# Designing a helical minibinder against Csm2

How does a small protein settle on a surface that mixes acidic, basic and oily side chains? That is the problem posed by this largely helical site on Csm2, a CRISPR system Cms protein from Megasphaera. A partner must cover exposed aromatic rings while accommodating charges of both signs.

The target sequence, possibly one domain of the protein: MKDIAREAESVILQLKAENRGKWRLQTNQLRKFLTAVNSLTNHVNVYKAKHPQATELPEELVGEVQFLKVKAAYQAGRFPDVRKFMDACKMEKSITEIGTSIEKYEEFSRYMEALVAYHKYHEGDN

The starting binder, 65 residues long: QSDEEVRQIFISARISLFRAYDEYIEENGESMSEEEKEEAEAILDDLMAGLEATYIAWARARRQQ

The predicted pose of the binder on its target:
């Protein structure tokens, strides 16, 4: 089993520690990116249901994976706290490493879920 | 010149939407209420989703021919 949850929590704690509470990522600042990831995950799940032996994404979904880098860069350019988040979790590298692999995409999706969950967990300490 | 050219057209269109939105907010944002900003963002989201859906539908149809 991969320790994706431990890695995701480590990233969140690192961001909070290094910025001494000045890092204040708001969920709505990532909304477009998170929506795009959720939509893409649904498309991958539909594709897998129709092609249960596939290990590779079809070309149109590979294209959408590559466009996630554009969406990530766009949000990072607009919001400094988003940029710090994307840098800390190595988002561009993580997306690049998906390539055409369904398995790698699924790992990425779980990592994203863990990042969001731990961000919410530590932000909601009140 | 074919499928790759179509893909690049959709990529360019989506990037242009991001740019147009930023320019609109830069020019008008100080005079906009939060409700107006949310409406403008919703329009951008709808247009972006439409382009994404259209490209995926086109690519799927091409693959099944």
């Amino acid at each position: 089993m991969k320790d994706i949850a431990r890695e995701a929590e480590s990233v969140i704690l690192q961001l909070k520690a290094e910025n001494r509470g000045k890092w204040r990522l708001q969920t709505n600042q990532l909304r477009k990116f998170l929506t795009a990831v959720n939509s893409l995950t649904n498309h991958v799940n539909v594709y897998k249901a129709k092609h249960p032996q596939a290990t590779e994404l079809p070309e149109e979904l590979v294209g959408e994976v590559q466009f996630l880098k554009v969406k990530a860069a766009y949000q990072a350019g607009r919001f400094p706290d988003v940029r710090k988040f994307m840098d800390a979790c190595k988002m561009e590298k993580s997306i690049t490493e998906i390539g055409t692999s369904i398995e790698k995409y699924e790992e990425f999706s779980r990592y994203m879920e863990a990042l969001v969950a731990y961000h919410k967990y530590h932000e909601g300490d009140n | 010149q074919s499928d790759e050219e179509v893909r690049q057209i959709f990529i360019s269109a989506r990037i242009s939407l991001f740019r147009a939105y930023d320019e609109y907010i830069e020019e008008n944002g100080e005079s906009m209420s939060e409700e107006e900003k949310e409406e403008a963002e919703a329009i951008l989201d709808d247009l972006m989703a439409g382009l994404e859906a259209t490209y995926i539908a086109w690519a799927r149809a091409r693959r099944q021919q």

None of these binders has been made or tested; every structure and outcome is computed. Each step applies its replacements to the incumbent, the best design so far, and is judged against it.

## Step 1: Tyr21→Trp and Asp45→Ser

The binder's Tyr21, in helix 1, only grazes the target's Tyr74 and Arg78. Its Asp45, in helix 2, forms salt bridges with target Arg31 and Lys32. Is this variant an upgrade or a downgrade?

Prediction: A downgrade. The variant has no reliable modelled placement on the target. Serine gives up a charge pairing and tryptophan adds bulk, but their effects cannot be separated.

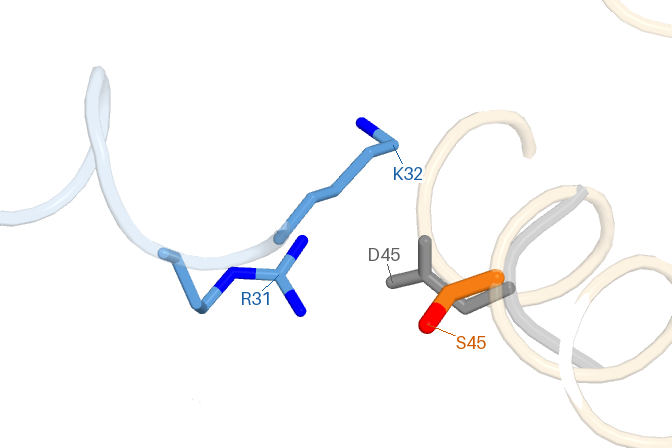
Asp45→Ser near target Arg31 and Lys32, laid onto the earlier design's pose, with the old side chain gray, the new one orange and target residues blue. Only one of the repeated predictions is pictured each time, with dashes for its possible hydrogen bonds; a bond that most other predictions lack is treated as absent in the text.

## Step 2: Asp22→Gly

Binder Asp22, in helix 1, touches and hydrogen-bonds to target Tyr74 and pairs with Arg78. Should glycine raise or lower binding?

Prediction: Lower it, most likely. No dependable pose emerges. Glycine has no side chain to make these contacts, and its flexibility may also loosen the helix.

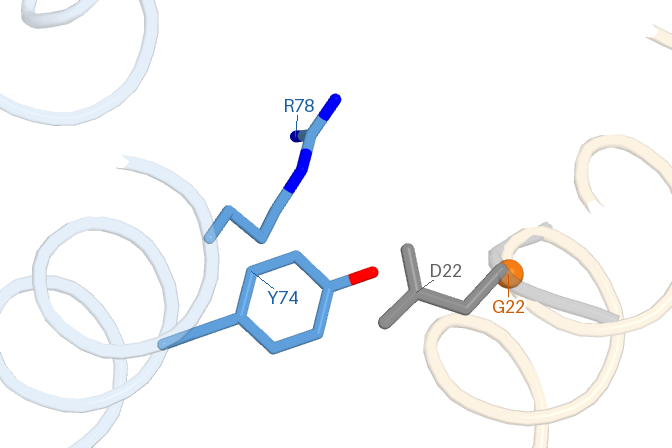
Asp22→Gly, laid onto the earlier design's pose, with target Tyr74 and Arg78.

## Step 3: Glu52→Asp

Binder Glu52, in helix 2, forms a salt bridge with target Lys71 while lying near the like charge of Glu64. How would you describe the impact of aspartate?

Prediction: Negative, most likely. The binder's position becomes uncertain. Since the charge is unchanged, the shorter reach or aspartate's poorer fit to helices may be responsible.

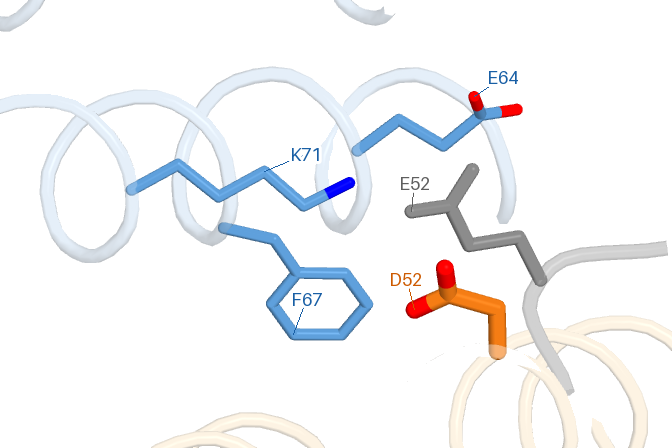
Glu52→Asp with target Glu64, Phe67 and Lys71.

## Step 4: Arg14→Gln

Binder Arg14, in helix 1, pairs with target Glu64 and rests on Phe67, close to the positive Lys71. Is there any binding benefit from glutamine?

Prediction: Yes, a large predicted benefit, and this becomes the incumbent. Gln14 hydrogen-bonds to the backbone of target Phe67 and lies against Phe67 and Val70. The pose shifts, bringing binder Arg7 onto target Gly63. Relieving repulsion from Lys71 plausibly outweighs the lost salt bridge, although the shift makes any single cause hard to assign.

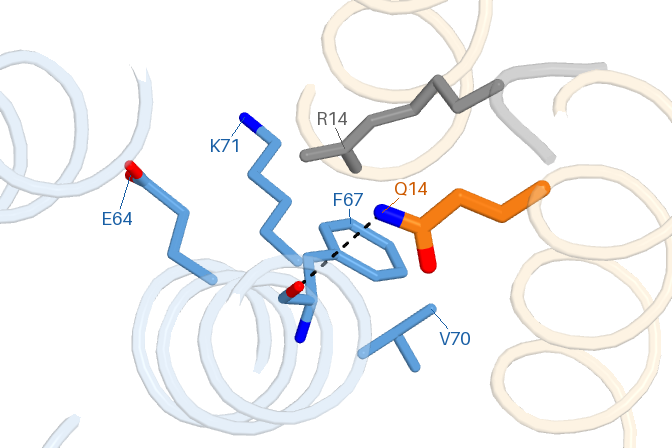
Arg14→Gln with target Glu64, Phe67, Val70 and Lys71.

## Step 5: Ile11→Ala

Binder Ile11, in helix 1, sits against target Gln66 and Phe67. Suppose you are choosing a variant to order: would the alanine version bind better or worse?

Prediction: Much worse. Ala11 scarcely reaches Gln66, Phe67 or Val70 on the target, and binder Gln8 and Gln14 lose hydrogen bonds. A methyl group probably cannot fill the space that isoleucine occupies beside the aromatic ring.

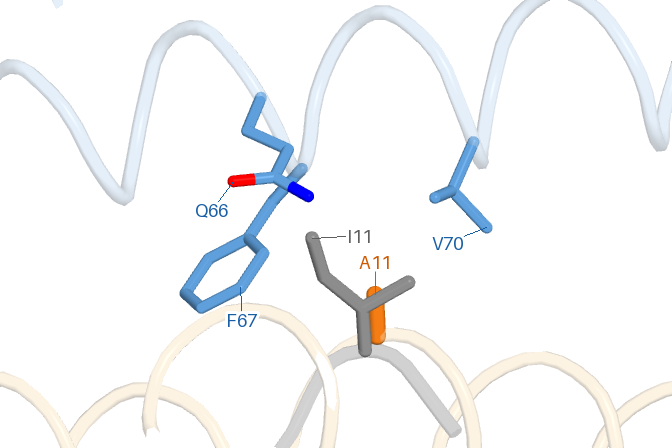
Ile11→Ala with target Gln66, Phe67 and Val70.

## Step 6: Tyr55→His

Binder Tyr55, in helix 2, hydrogen-bonds to target Glu59 and contacts Glu59, Gly63 and Phe67. Is histidine an upgrade or a downgrade?

Prediction: An upgrade, and it is carried forward. His55 keeps the hydrogen bond and the contacts with Glu59 and Phe67, but leaves Gly63. A smaller polar ring may suit this acidic edge. The contacts do not explain the gain, however: binder Gln8 and Gln14 lose the same hydrogen bonds as in step 5.

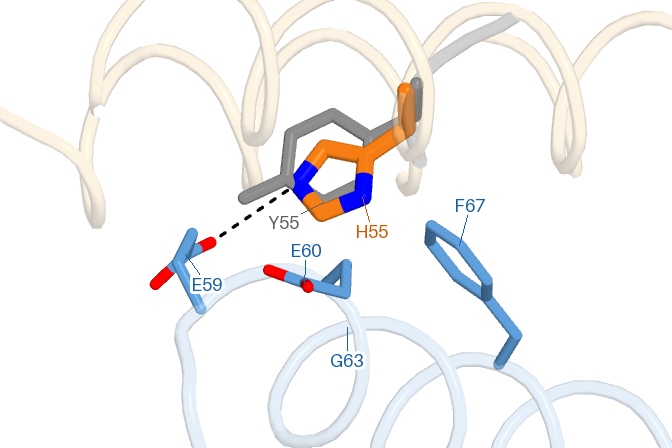
Tyr55→His with target Glu59, Glu60, Gly63 and Phe67.

## Step 7: Phe18→Tyr and Glu38→Ala

Binder Phe18, in helix 1, covers target Val70 and Tyr74, while Glu38, in helix 2, has no lasting target contact. Should the pair raise or lower binding?

Prediction: Raise it, most likely, so both join the incumbent. Tyr18 covers the same residues, Ala38 stays clear of the target, and binder Glu41 gains a hydrogen bond to target Gln29. Tyrosine preserves the ring and alanine favors helices, but neither can be credited alone.

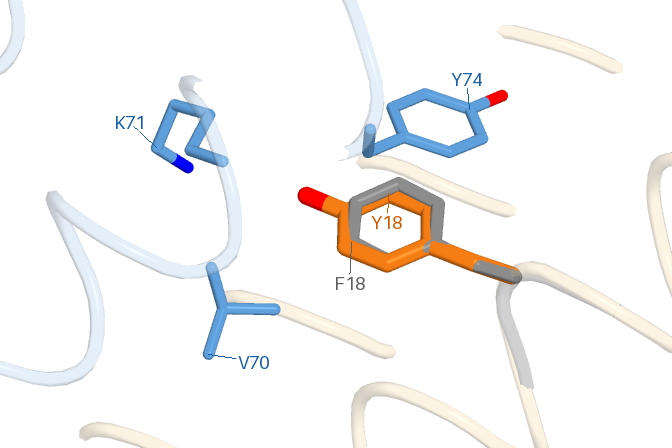
Phe18→Tyr with target Val70, Lys71 and Tyr74.

## Step 8: Leu44→Arg and Ala59→Val

In helix 2, binder Leu44 brushes target Tyr74, and binder Ala59 nestles against target Glu59 and Glu60. What impact do you expect?

Prediction: Strongly negative. The complex no longer has a trustworthy pose. Valine may crowd a close contact, or arginine may disturb packing within the binder; this pairing cannot tell us which.

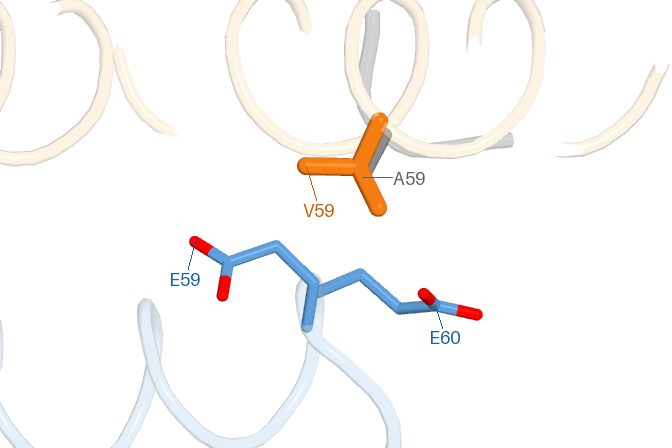
Ala59→Val, laid onto the earlier design's pose, with target Glu59 and Glu60.

## Step 9: Ala42→Gln

Binder Ala42, in helix 2, makes no persistent contact with the target. Does glutamine bring any benefit?

Prediction: No benefit, no harm, and the incumbent stays. Gln42 also stays off the target, which probably explains the tolerance. Binder Glu52 moves near the like charge of target Glu64 without evident cost.

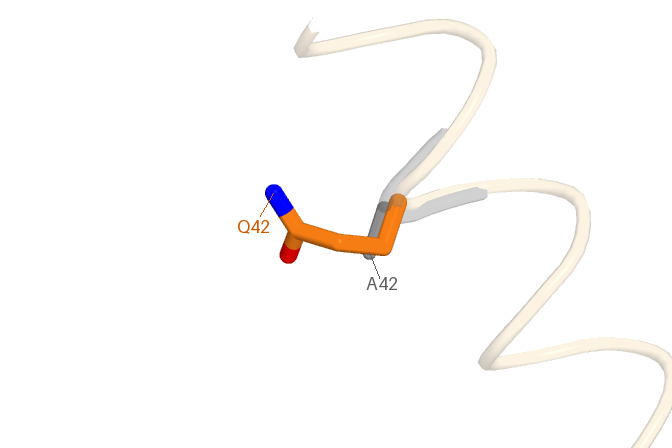
Ala42→Gln, with no target residue close enough to be drawn.

## Step 10: Arg7→Leu and Phe10→Tyr

In helix 1, binder Arg7 pairs with target Glu59 and lies along Val62, Gly63 and Gln66. Binder Phe10 meets target Phe67. If you ordered this variant, would you expect better or worse binding?

Prediction: Far worse. No convincing placement is found. Leucine cannot make the salt bridge, a plausible cause, but the hydroxyl added at position 10 may contribute too.

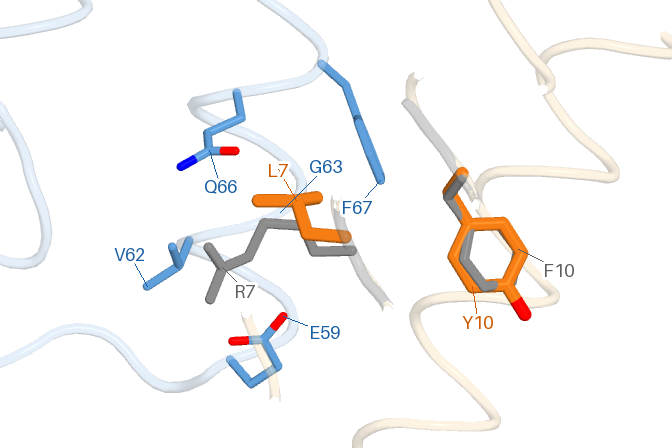
Arg7→Leu and Phe10→Tyr, laid onto the earlier design's pose, with target Glu59, Val62, Gly63, Gln66 and Phe67.

## Step 11: Thr54→Ser

Binder Thr54, in helix 2, does not consistently touch the target. Is serine an upgrade or a downgrade?

Prediction: Neither; a sideways move that is not kept. Ser54 makes no regular contact either, so the missing methyl group apparently matters little.

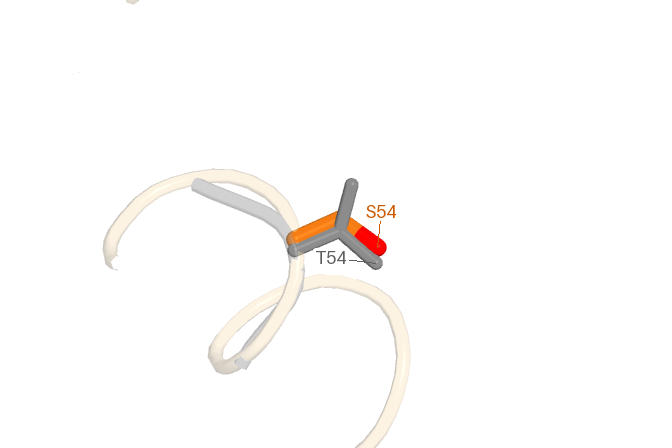
Thr54→Ser, with no target residue near enough to show.

## Step 12: Glu52→Asp

In the present incumbent, binder Glu52 leans on target Phe67. In this setting, should aspartate raise or lower binding?

Prediction: Lower it, most likely. Asp52 forms a salt bridge with target Lys71 but leaves Phe67, while binder Glu41 loses its hydrogen bond to target Gln29. Glutamate's extra length or helix preference could account for both this result and step 3. A new salt bridge does not guarantee a better design.

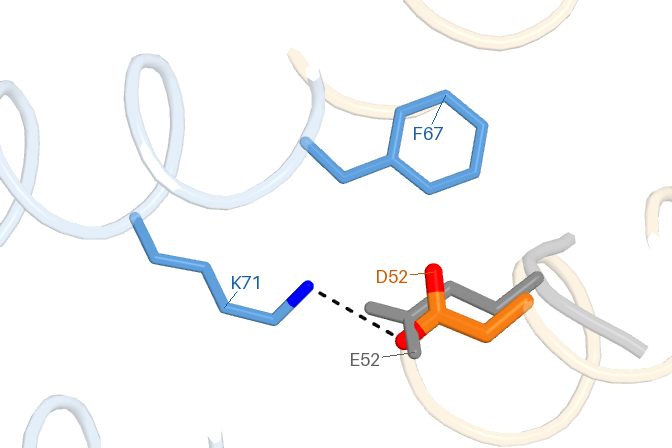
Glu52→Asp with target Phe67 and Lys71.

## Step 13: Glu41→His

Binder Glu41, in helix 2, hydrogen-bonds to target Gln29 and pairs with Lys32. How would you describe the impact of histidine?

Prediction: Negative, most likely. His41 only skims target Gln29 and Tyr74. A mostly neutral ring is presumably a poor substitute for a carboxylate facing lysine.

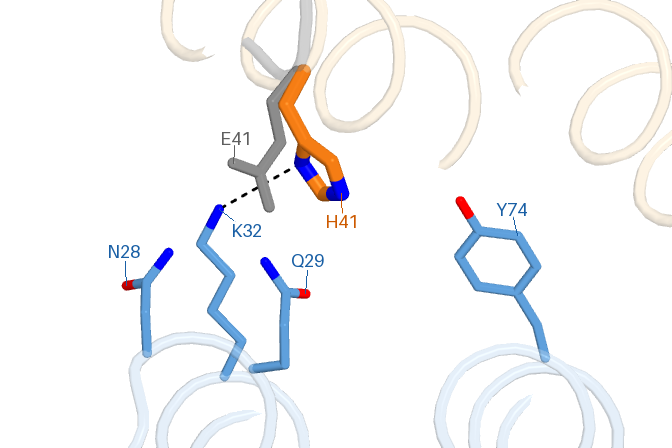
Glu41→His with target Asn28, Gln29, Lys32 and Tyr74.

## Step 14: Arg63→Ile

Binder Arg63, near the end of helix 2, forms a salt bridge with target Glu60. Is there any benefit from isoleucine?

Prediction: None; it is a serious liability. The binder lacks a well-defined pose. Isoleucine offers neither charge nor long reach, which suggests that this pairing helps anchor the helix end.

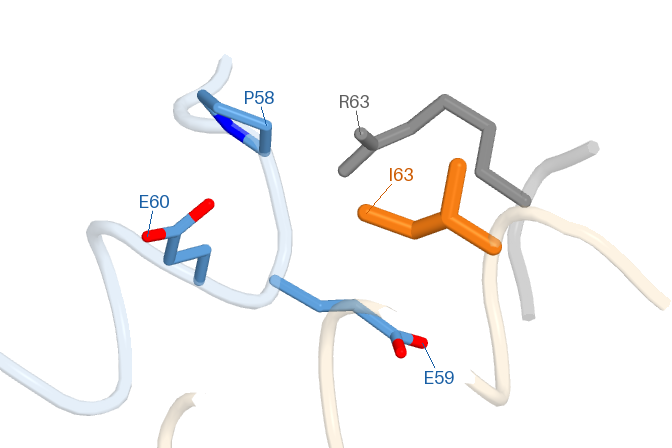
Arg63→Ile with target Pro58, Glu59 and Glu60.

## Step 15: Ile11→Tyr and Glu41→Phe

Binder Ile11 contacts target Gln66 and Phe67, and binder Glu41 engages target Gln29 and Lys32. Before placing an order, would you expect two aromatic replacements to bind better or worse?

Prediction: Much worse. The modelled placement is unreliable. Phenylalanine removes the charge, as histidine does in step 13, and tyrosine may overfill position 11. Their shares of the loss are unknown.

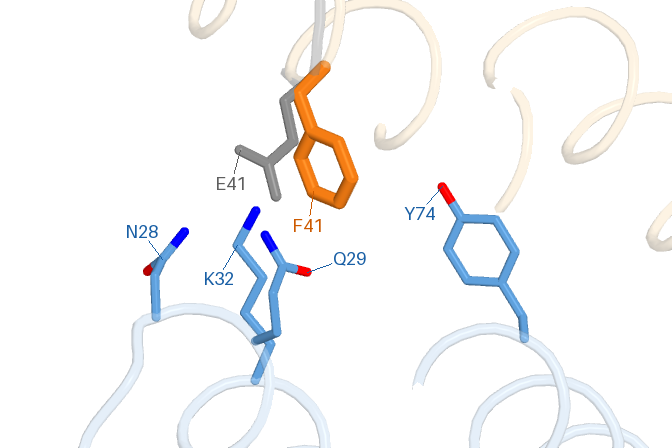
Glu41→Phe, laid onto the earlier design's pose, with target Asn28, Gln29, Lys32 and Tyr74.

## Step 16: Ala59→Ile

Binder Ala59 lies against target Glu59 and Glu60. Is isoleucine an upgrade or a downgrade?

Prediction: A large downgrade. No credible pose results. Here the replacement acts alone, and together with the valine variant of step 8 it suggests little room for a branched, oily side chain against these glutamates.

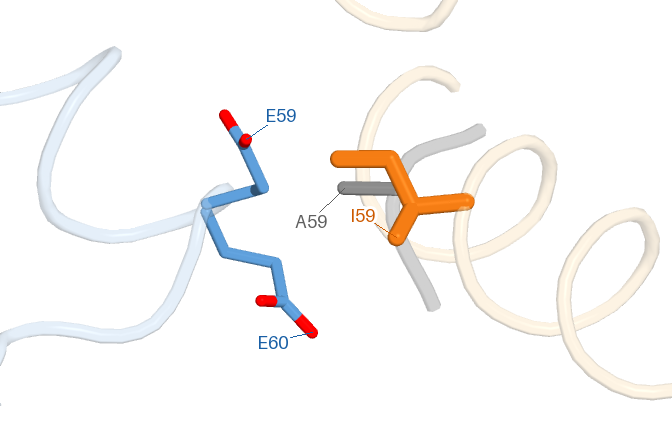
Ala59→Ile with target Glu59 and Glu60.

## Step 17: Arg7→Val

Binder Arg7 runs along target Val62, Gly63 and Gln66 and pairs with Glu59. Should valine raise or lower binding?

Prediction: Lower it sharply, most likely. The binder's placement is again in doubt. Like leucine in step 10, valine lacks arginine's charge and reach, and this time no second replacement clouds the comparison.

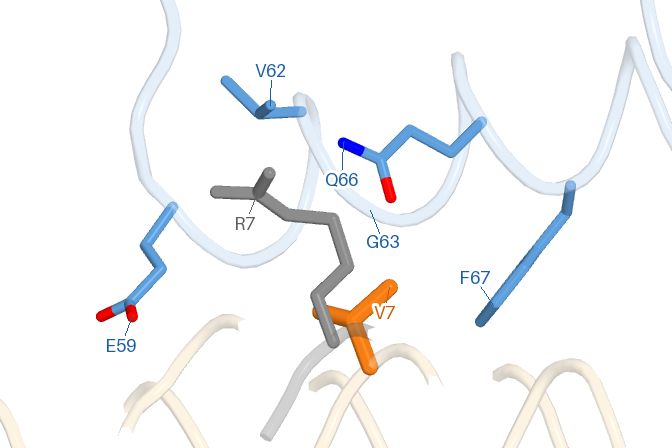
Arg7→Val with target Glu59, Val62, Gly63, Gln66 and Phe67.

## The resulting design

The best design overall comes from step 7 and carries Arg14→Gln, Tyr55→His, Phe18→Tyr and Glu38→Ala. Its interface is modelled with confidence, and it is predicted to bind far better than the starting design.

Its sequence: QSDEEVRQIFISAQISLYRAYDEYIEENGESMSEEEKAEAEAILDDLMAGLEATHIAWARARRQQ

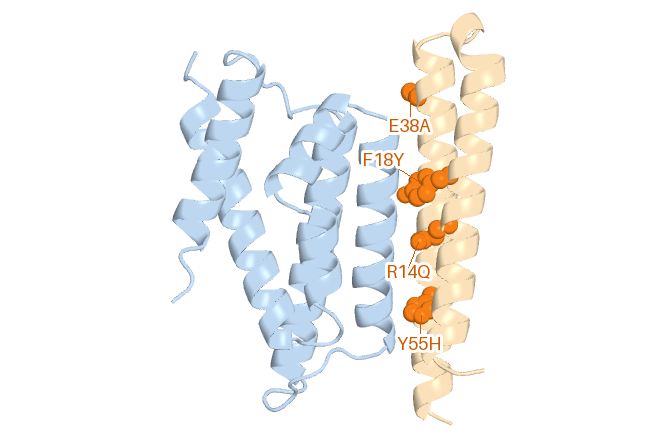
The whole final complex, with the target pale blue, the binder pale orange and side chains that differ from the start as orange spheres.

## What does this target want from a binder?

At the center, the predictions favor close packing around target Phe67, supplied by binder Phe10, Ile11, Gln14, Glu52 and His55. Position 11 appears to need more hydrophobic bulk than alanine offers. Neutral glutamine is preferred to arginine at 14, glutamate to aspartate at 52, and histidine to tyrosine at 55. An aromatic ring at 18 covers target Val70 and Tyr74.

On either side, they favor complementary charge. Binder Arg7 and Arg63 pair with target Glu59 and Glu60 respectively, with a small alanine at binder position 59 fitting against both. Binder Asp22 pairs with target Arg78, and Glu41 with Lys32. Binder Asp45 also meets Lys32, though it is never replaced on its own.

The predictions argue against trading these arginines for hydrophobic residues, removing the acids at 22 and 41, or adding branched bulk at 59. Binder positions 42 and 54, away from the interface, tolerate the replacements tried but offer no expected gain.